The binder covered a largely helical surface of a DUF416 family protein from Streptomyces. A glutamate-rich helix ran along one side of the site, a helix bearing tryptophan and aspartates crossed the middle, and a loop rich in proline and aromatic residues lay at the other side. All structures and binding changes described here were predicted by computer, and none was measured in the lab.

Target sequence: MEEVDFSHEALVRELGEASPESHRIAAAMCVYRVLPVLERRIGSGATSAVPAGTWSPAMVAGEIFPILEVLRAGLDVGTDEELAEEDEEIEEIFAMTSEMVLRAFAEDFEISRWSDWCSSLCLDVHQAFDALVEEADQEPRFYPAGQYPDLTELQACELEDQVRILRLLRHRSQANDMDVVGIVEAGKARVAASLEQILEGGA

Starting binder, a 79-residue minibinder: MYSAKALLKMFKRILTFSSFPSEETRMERFEEIIRAIPDEEAVEEFRELLEGFRDRIDEEIADQLEELLDEREEELRNR

This is the structural model for those sequences.
């Protein structure tokens, strides 16, 4: 029996093998996990029509794009002047999460590419949270194809979530769908906590 | 839509710390960031950053990014 592996290589393999339905659900689950960031950018919950509660595999398979349209519409309200005044690290996180939604409406949309896009952006969002906490002096370097940076703490949690979700979606069942729900709720809570920590401690 | 500062941080992250399932995804993210650069002064900041990393990245990728920056500068000049 082979040991379970949560690595960049495992994620690339799972993404490469995923069905279109699995791509759609996994990408939407990346958006779900970063909803705390998106909702703060869009404004108060009073102006958002994003459904309350957990996004399940069944819901996402059926009805994700109307929800994405609501998010997209909220993002169109922003102004360049307000963005130019903010802390660039916080603004970077908002921009990355916004791009996950906006890419779903690209003219050249393709489901597996949207899934790759959401995967990489969601990993970067978690890396960005880690960087604001750690202040690590990592030497910057370019990673050519097939080479990967060391995972940061929150980023490792996110990568594990993405791999576990893709594996569960490969073998859909009521039990596996409920396991996905547990993973995405924990991940969303982790993002919410990280965002609150940064907003309280950024001064 | 995004400030030049935030865009520059995103660009630097892709150059240094991001991982990607494919080179195509990496280039798409670069292209989207460059298309959003708000003015010619910001384009020059991107060129300076890219030049600082040029000896550490594939020459083909660096050349592609320079072409995208040149195209964006032309768009901004003609608006």
């Amino acid at each position: 029996m082979e040991e379970v592996d949560f690595s960049h290589e495992a994620l690339v393999r799972e993404l490469g093998e995923a069905s279109p339905e699995s791509h759609r659900i996994a990408a939407a689950m990346c958006v779900y996990r970063v909803l705390p960031v998106l909702e703060r950018r869009i404004g108060s919950g009073a102006t958002s029509a994003v459904p309350a509660g957990t996004w399940s595999p069944a819901m996402v398979a059926g009805e994700i794009f109307p929800i994405l349209e609501v998010l997209r519409a909220g993002l169109d309200v922003g102004t360049d002047e307000e963005l130019a005044e903010e802390d660039e690290e916080i603004e970077e996180i908002f921009a990355m999460t916004s791009e996950m939604v906006l890419r779903a409406f690209a003219e050249d949309f393709e489901i597996s590419r949207w899934s790759d896009w959401c995967s990489s952006l969601c990993l970067d969002v978690h890396q960005a949270f880690d960087a604001l906490v750690e202040e690590a002096d990592q030497e910057p370097r370019f990673y050519p194809a097939g080479q990967y940076p060391d995972l940061t703490e929150l980023q490792a949690c996110e990568l594990e979530d993405q791999v576990r979700i893709l594996r569960l979606l490969r073998h859909r069942s009521q039990a596996n769908d409920m396991d996905v729900v547990g993973i995405v709720e924990a991940g969303k809570a982790r993002v919410a906590a990280s965002l609150e920590q940064i907003l309280e401690g950024g001064a | 839509m995004y400030s030049a500062k935030a865009l520059l941080k995103m660009f630097k992250r892709i150059l240094t710390f991001s991982s990607f399932p494919s080179e195509e995804t990496r280039m798409e993210r670069f292209e989207e960031i460059i298309r959003a650069i708000p003015d010619e002064e910001a384009v020059e900041e991107f060129r300076e950053l890219l030049e600082g990393f040029r000896d550490r990245i594939d020459e083909e990728i660096a050349d592609q990014l320079e072409e995208l920056l040149d195209e964006r500068e032309e768009e901004l000049r003609n608006r």

The binder's first helix lay along the target's acidic stretch from Glu88 to Glu99. The following loop and second helix reached target Asp116, Trp117, Ser120 and Asp124, while binder Phe53, Ile57 and Ile61 met the target loop at Pro140 and Phe142. Each round tested a mutation on the baseline, the best design up to that point, which was initially the starting binder.

Round 1 tested Arg13Leu in the first helix, and predicted binding was severely impaired. The arginine had formed a salt bridge with target Glu92, hydrogen-bonded to Gln127 and rested against Asp124 and Ala128. With leucine, the binder could not be placed reliably on the target. A short hydrocarbon side chain offers neither charge nor hydrogen bonds, which probably made it a poor partner for this acidic, polar patch.

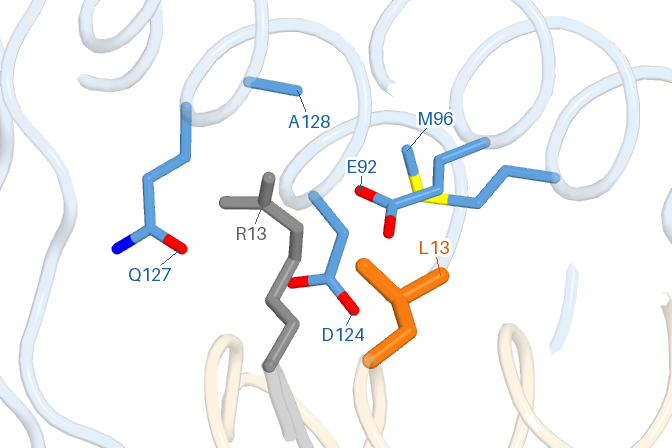
Arg13Leu beside target Glu92, Asp124 and Gln127, with the old side chain in gray, the new one in orange and target residues in blue. Each close-up shows one of several predicted models, with close polar atoms joined by dashes; the text counts only contacts that most of the models share.

Carrying Glu23Pro in the second helix, the binder was predicted to bind less well than the baseline. The glutamate had touched target Ala145 and hydrogen-bonded to its backbone, whereas proline made no consistent contact. Binder Tyr2 also lost its hold on target Glu99. Proline's ring cannot supply that backbone hydrogen bond, a plausible reason for the decline.

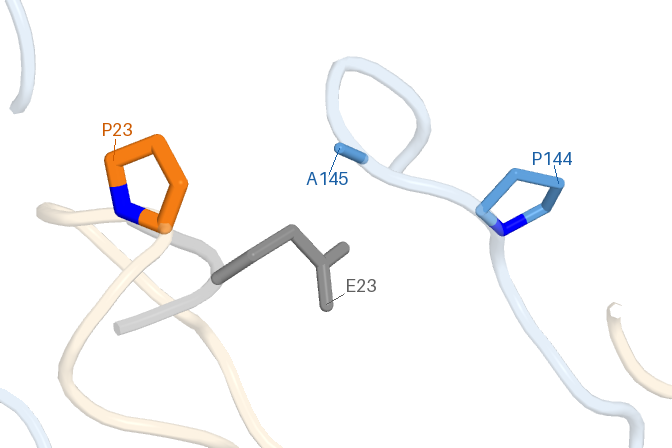
Glu23Pro with target Pro144 and Ala145.

Benchmarked against the baseline, Lys5Glu ranked lower for predicted binding. Both side chains lay against target Glu88 from the first helix, so the contact survived while its charge was reversed. Repulsion from the target's glutamates was the likely cost. Farther away, the Tyr2 hydrogen bond to target Glu99 and the Glu28 salt bridge to target Arg103 disappeared.

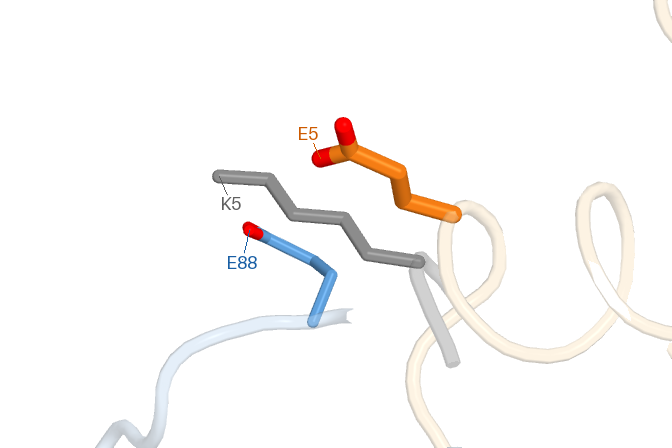
Lys5Glu with target Glu88.

Modelled binding was impaired for Ile61Phe, in the fourth helix. Like isoleucine, the new ring sat against target Phe142, but binder Glu23 lost its hydrogen bond to Ala145, Phe20 left Ser120, and Glu28 lost its salt bridge to Arg103. New contacts with target Met96 and Arg103 did not compensate. The bulkier side chain may have shifted how the binder sat.

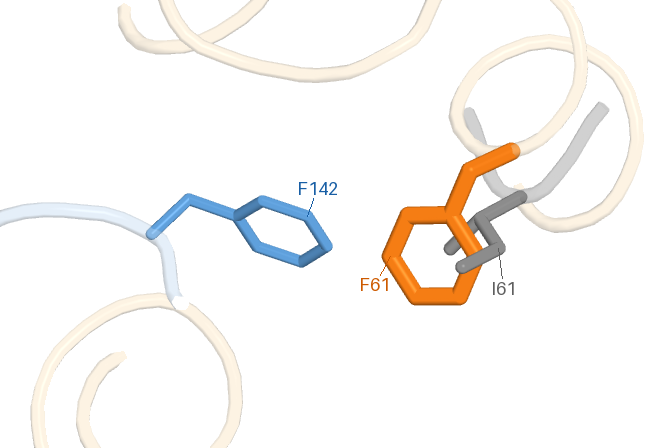
Ile61Phe with target Phe142.

With Pro21Met in round 5, expected binding fell far below the baseline. This proline, in the loop before the second helix, had nestled against the target's Leu15 and Asp116. The methionine variant gave no dependable bound arrangement. Proline restricts the backbone as well as filling space, so a long, flexible replacement may have cost the loop its shape.

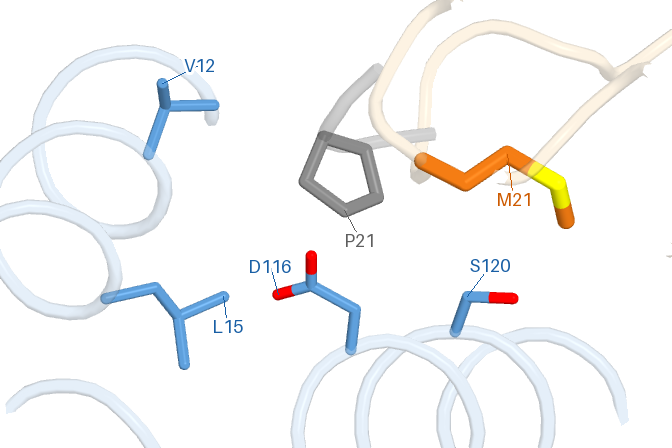
Pro21Met with the target's Val12, Leu15, Asp116 and Ser120.

Thr25Tyr, in the second helix, ranked far below the baseline for computed binding. Threonine had touched only target Asp116. Tyrosine hydrogen-bonded to that residue and also reached Arg113 and Trp117, but in the first helix Tyr2 lost target Glu99 and Met10 lost target Met96. Accommodating the large ring may have loosened the other end of the interface, so richer local contacts were a poor guide to the whole.

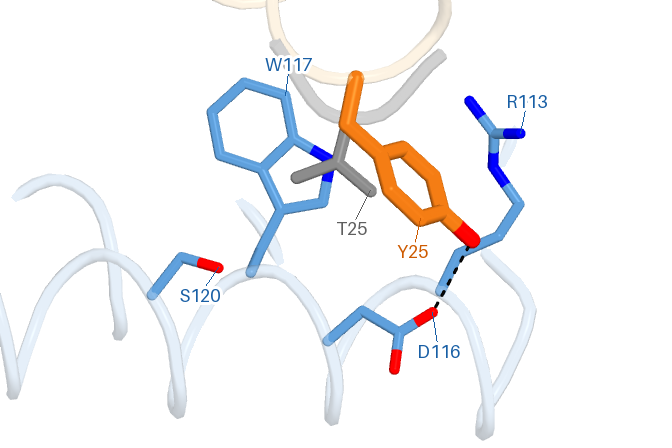
Thr25Tyr with target Arg113, Asp116 and Trp117.

Predicted binding was greatly impaired by Leu15Gln, in the binder's first helix. The leucine had only grazed target Arg141 and Phe142. The variant gained backbone hydrogen bonds to both, through Gln15 and Thr16, yet binder Phe17 left Pro140, and the hydrogen bonds from Ser19 to His8 and Glu23 to Ala145 were lost. Leucine's nonpolar bulk may have supported the binder's own packing beside the target loop.

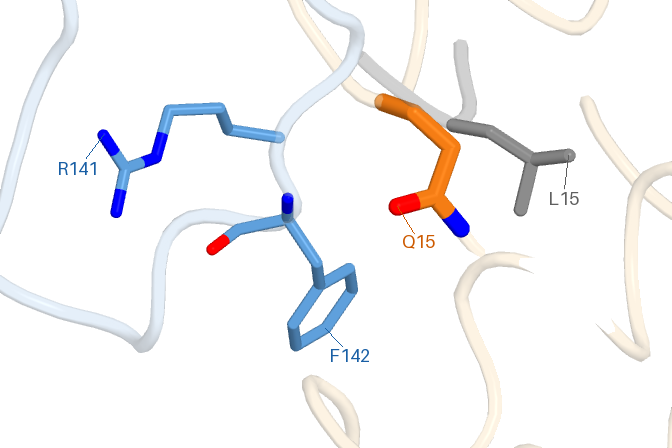
Binder Leu15Gln with target Arg141 and Phe142.

Carrying Leu15Arg at the same position, the binder was also predicted to be far weaker than the baseline. Leucine's faint contact with target Arg141 and Phe142 gave way to a complex too uncertain to interpret. A long, charged side chain would be poorly suited to a nonpolar packing role, and the nearby target Arg141 might have added repulsion.

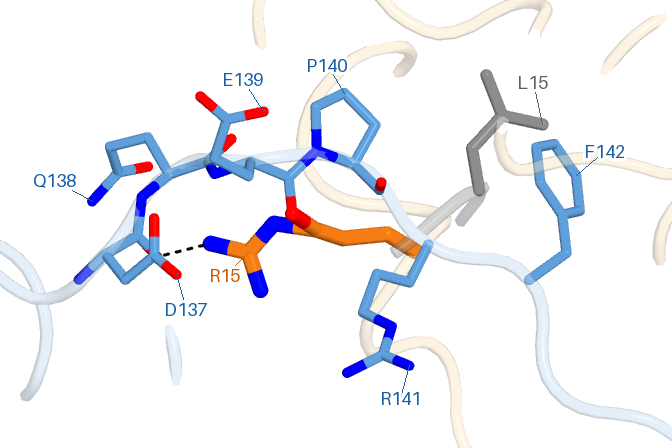
Binder Leu15Arg with the target loop from Asp137 to Phe142.

Against the baseline, Ala6Asp ranked much lower for modelled binding. The alanine had sat against target Glu91 from the first helix, and the aspartate variant found no reliable placement. Added bulk and negative charge directly opposite a row of glutamates probably both counted against it, echoing Lys5Glu next door.

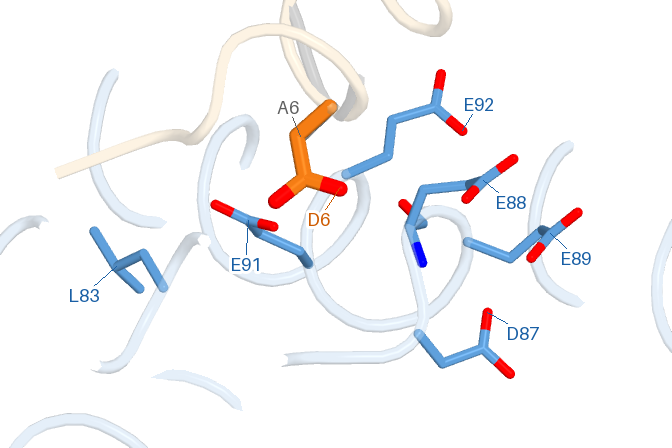
Ala6Asp, laid onto the earlier design's pose, with target Glu88, Glu91 and Glu92.

In round 10, the Ile61Ala variant was heavily impaired in predicted binding. Alanine no longer held isoleucine's contact with target Phe142, and binder Tyr2, Met10 and Glu23 lost contacts too. Together with Ile61Phe, this suggested a size requirement: alanine was too short to reach, while phenylalanine reached but fitted less well.

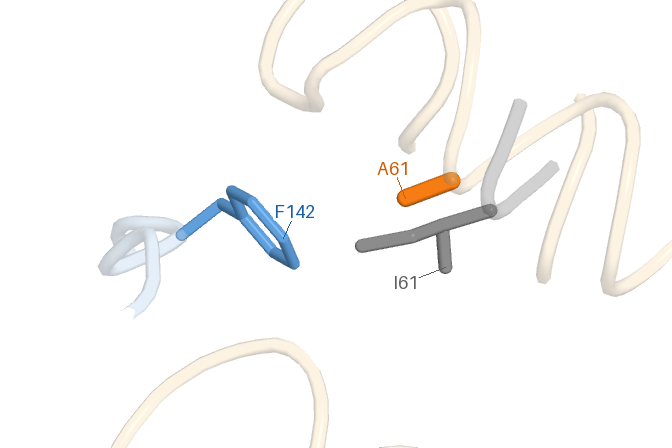
Ile61Ala with target Phe142.

With Arg29Tyr in the second helix, the binder's expected binding was weaker than the baseline's. Arginine had lain against target Trp117 and Leu121 while its tip hydrogen-bonded to Ser120 and formed a salt bridge with Asp124. Tyrosine kept the packing but neither polar interaction, and binder Pro21 lost its contacts. Arginine apparently suited this spot because it served both the nonpolar surface and the acid beside it.

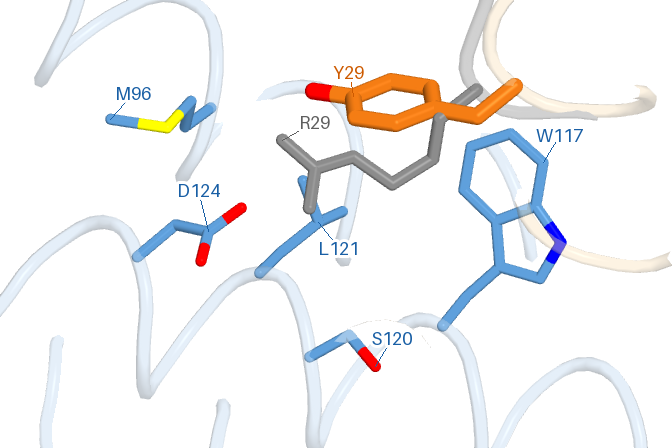
Arg29Tyr with target Trp117, Ser120, Leu121 and Asp124.

Compared with the baseline, Phe17Tyr ranked higher for predicted binding. This loop residue kept its backbone hydrogen bond to target Gln127 and its contacts with Gln138 and Pro140, and now also leaned on Gln127. A hydroxyl may suit these polar surroundings, although no new hydrogen bond appeared. The gain came despite Lys5 leaving target Glu88 and Lys9 losing its salt bridge to Glu89. Phe17Tyr became the baseline.

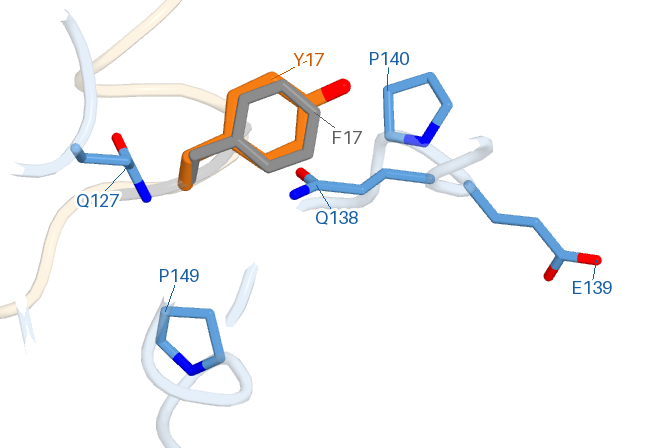
Phe17Tyr with target Gln127, Gln138 and Pro140.

Computed binding improved when Glu28Asp was added in the second helix. Aspartate kept the salt bridges to target Arg103 and Arg113 and the packing against Trp117, giving up glutamate's hydrogen bond to that tryptophan. Elsewhere, Thr16 gained a backbone hydrogen bond to target Arg141 and Ser19 met Tyr148 and Pro149, though Tyr17 stopped leaning on Gln127. The shorter acid may have allowed a better overall seating, and Phe17Tyr/Glu28Asp was carried forward.

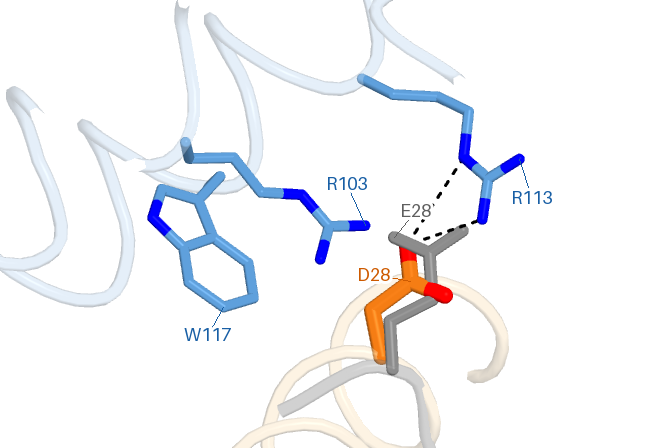
Glu28Asp with target Arg103, Arg113 and Trp117.

Carrying Thr16Gly as well, the binder was predicted to bind better than the baseline. At this last position of the first helix, glycine gave up threonine's contact with target Pro140 but retained the backbone hydrogen bond to Arg141. The contacts alone did not explain the gain, though glycine often suits the backbone turn that ends a helix. The baseline became Thr16Gly/Phe17Tyr/Glu28Asp.

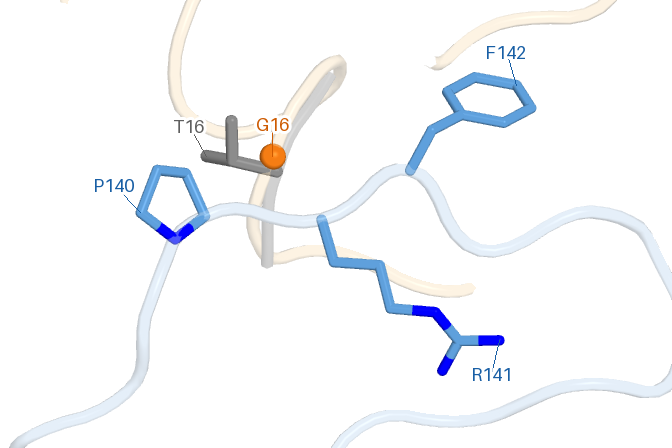
Thr16Gly with target Pro140, Arg141 and Phe142.

Benchmarked against this baseline, Leu15Met ranked lower for modelled binding. Methionine, like the binder's leucine, only brushed target Arg141 and Phe142, so the contacts offered no explanation. The penalty was milder than glutamine or arginine had incurred on the starting design, consistent with a position that preferred nonpolar side chains, and leucine's branched shape in particular.

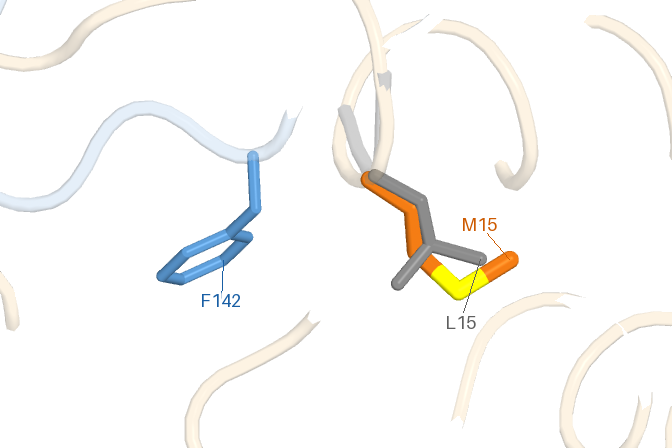
Binder Leu15Met with target Phe142.

The reversion Asp28Glu impaired predicted binding. Glutamate kept the salt bridges to target Arg103 and Arg113 and regained the hydrogen bond to Trp117, but it also came close to the like-charged target Asp108, and binder Glu24 lost its contact with Arg113. The longer reach seemed to be a liability, in agreement with round 13, and aspartate was retained.

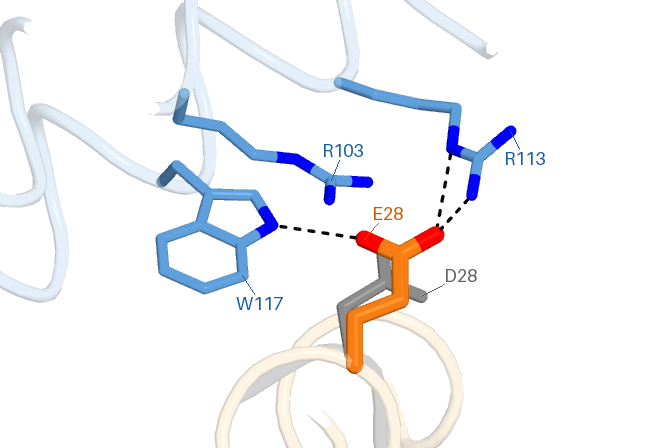
Asp28Glu with target Arg103, Arg113 and Trp117.

The best design overall was Thr16Gly/Phe17Tyr/Glu28Asp. It ranked far above the starting binder for predicted binding, and its interface was modelled with confidence.

Final binder: MYSAKALLKMFKRILGYSSFPSEETRMDRFEEIIRAIPDEEAVEEFRELLEGFRDRIDEEIADQLEELLDEREEELRNR

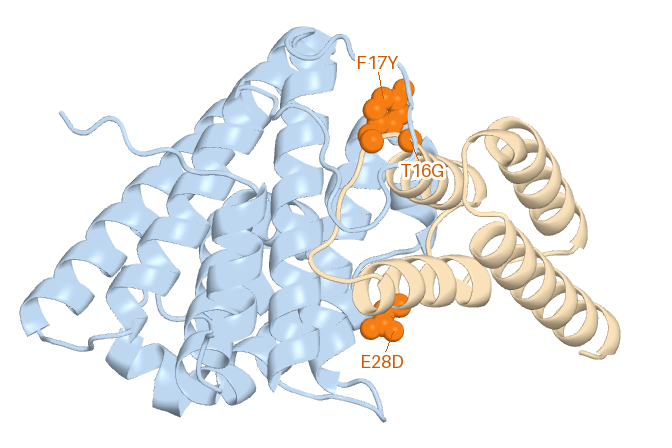
The whole final complex, with the target in pale blue, the binder in pale orange and side chains that differ from the start as orange spheres.

Taken together, the predictions favored matching the target's charges patch by patch. Along target Glu88 to Glu92, they favored binder Lys5, a small Ala6 and Arg13, and penalized acids at positions 5 and 6. Binder Arg29 was preferred for spanning target Trp117 and Leu121 to reach Asp124, and removing either arginine was costly. The basic patch at target Arg103 and Arg113 called for an acid at binder position 28, with aspartate ahead of glutamate.

Around the target loop, the predictions favored Gly16 with its backbone bonded to Arg141, Tyr17 against Pro140, Glu23 reaching the backbone of Ala145, and a medium-sized hydrophobic Ile61 against Phe142. Near target Asp116, they favored keeping Pro21 and a compact Thr25. They argued against polar or charged replacements for the binder's Leu15, despite its faint contact with the target, and against bulky additions that gained local contacts while loosening the rest of the interface.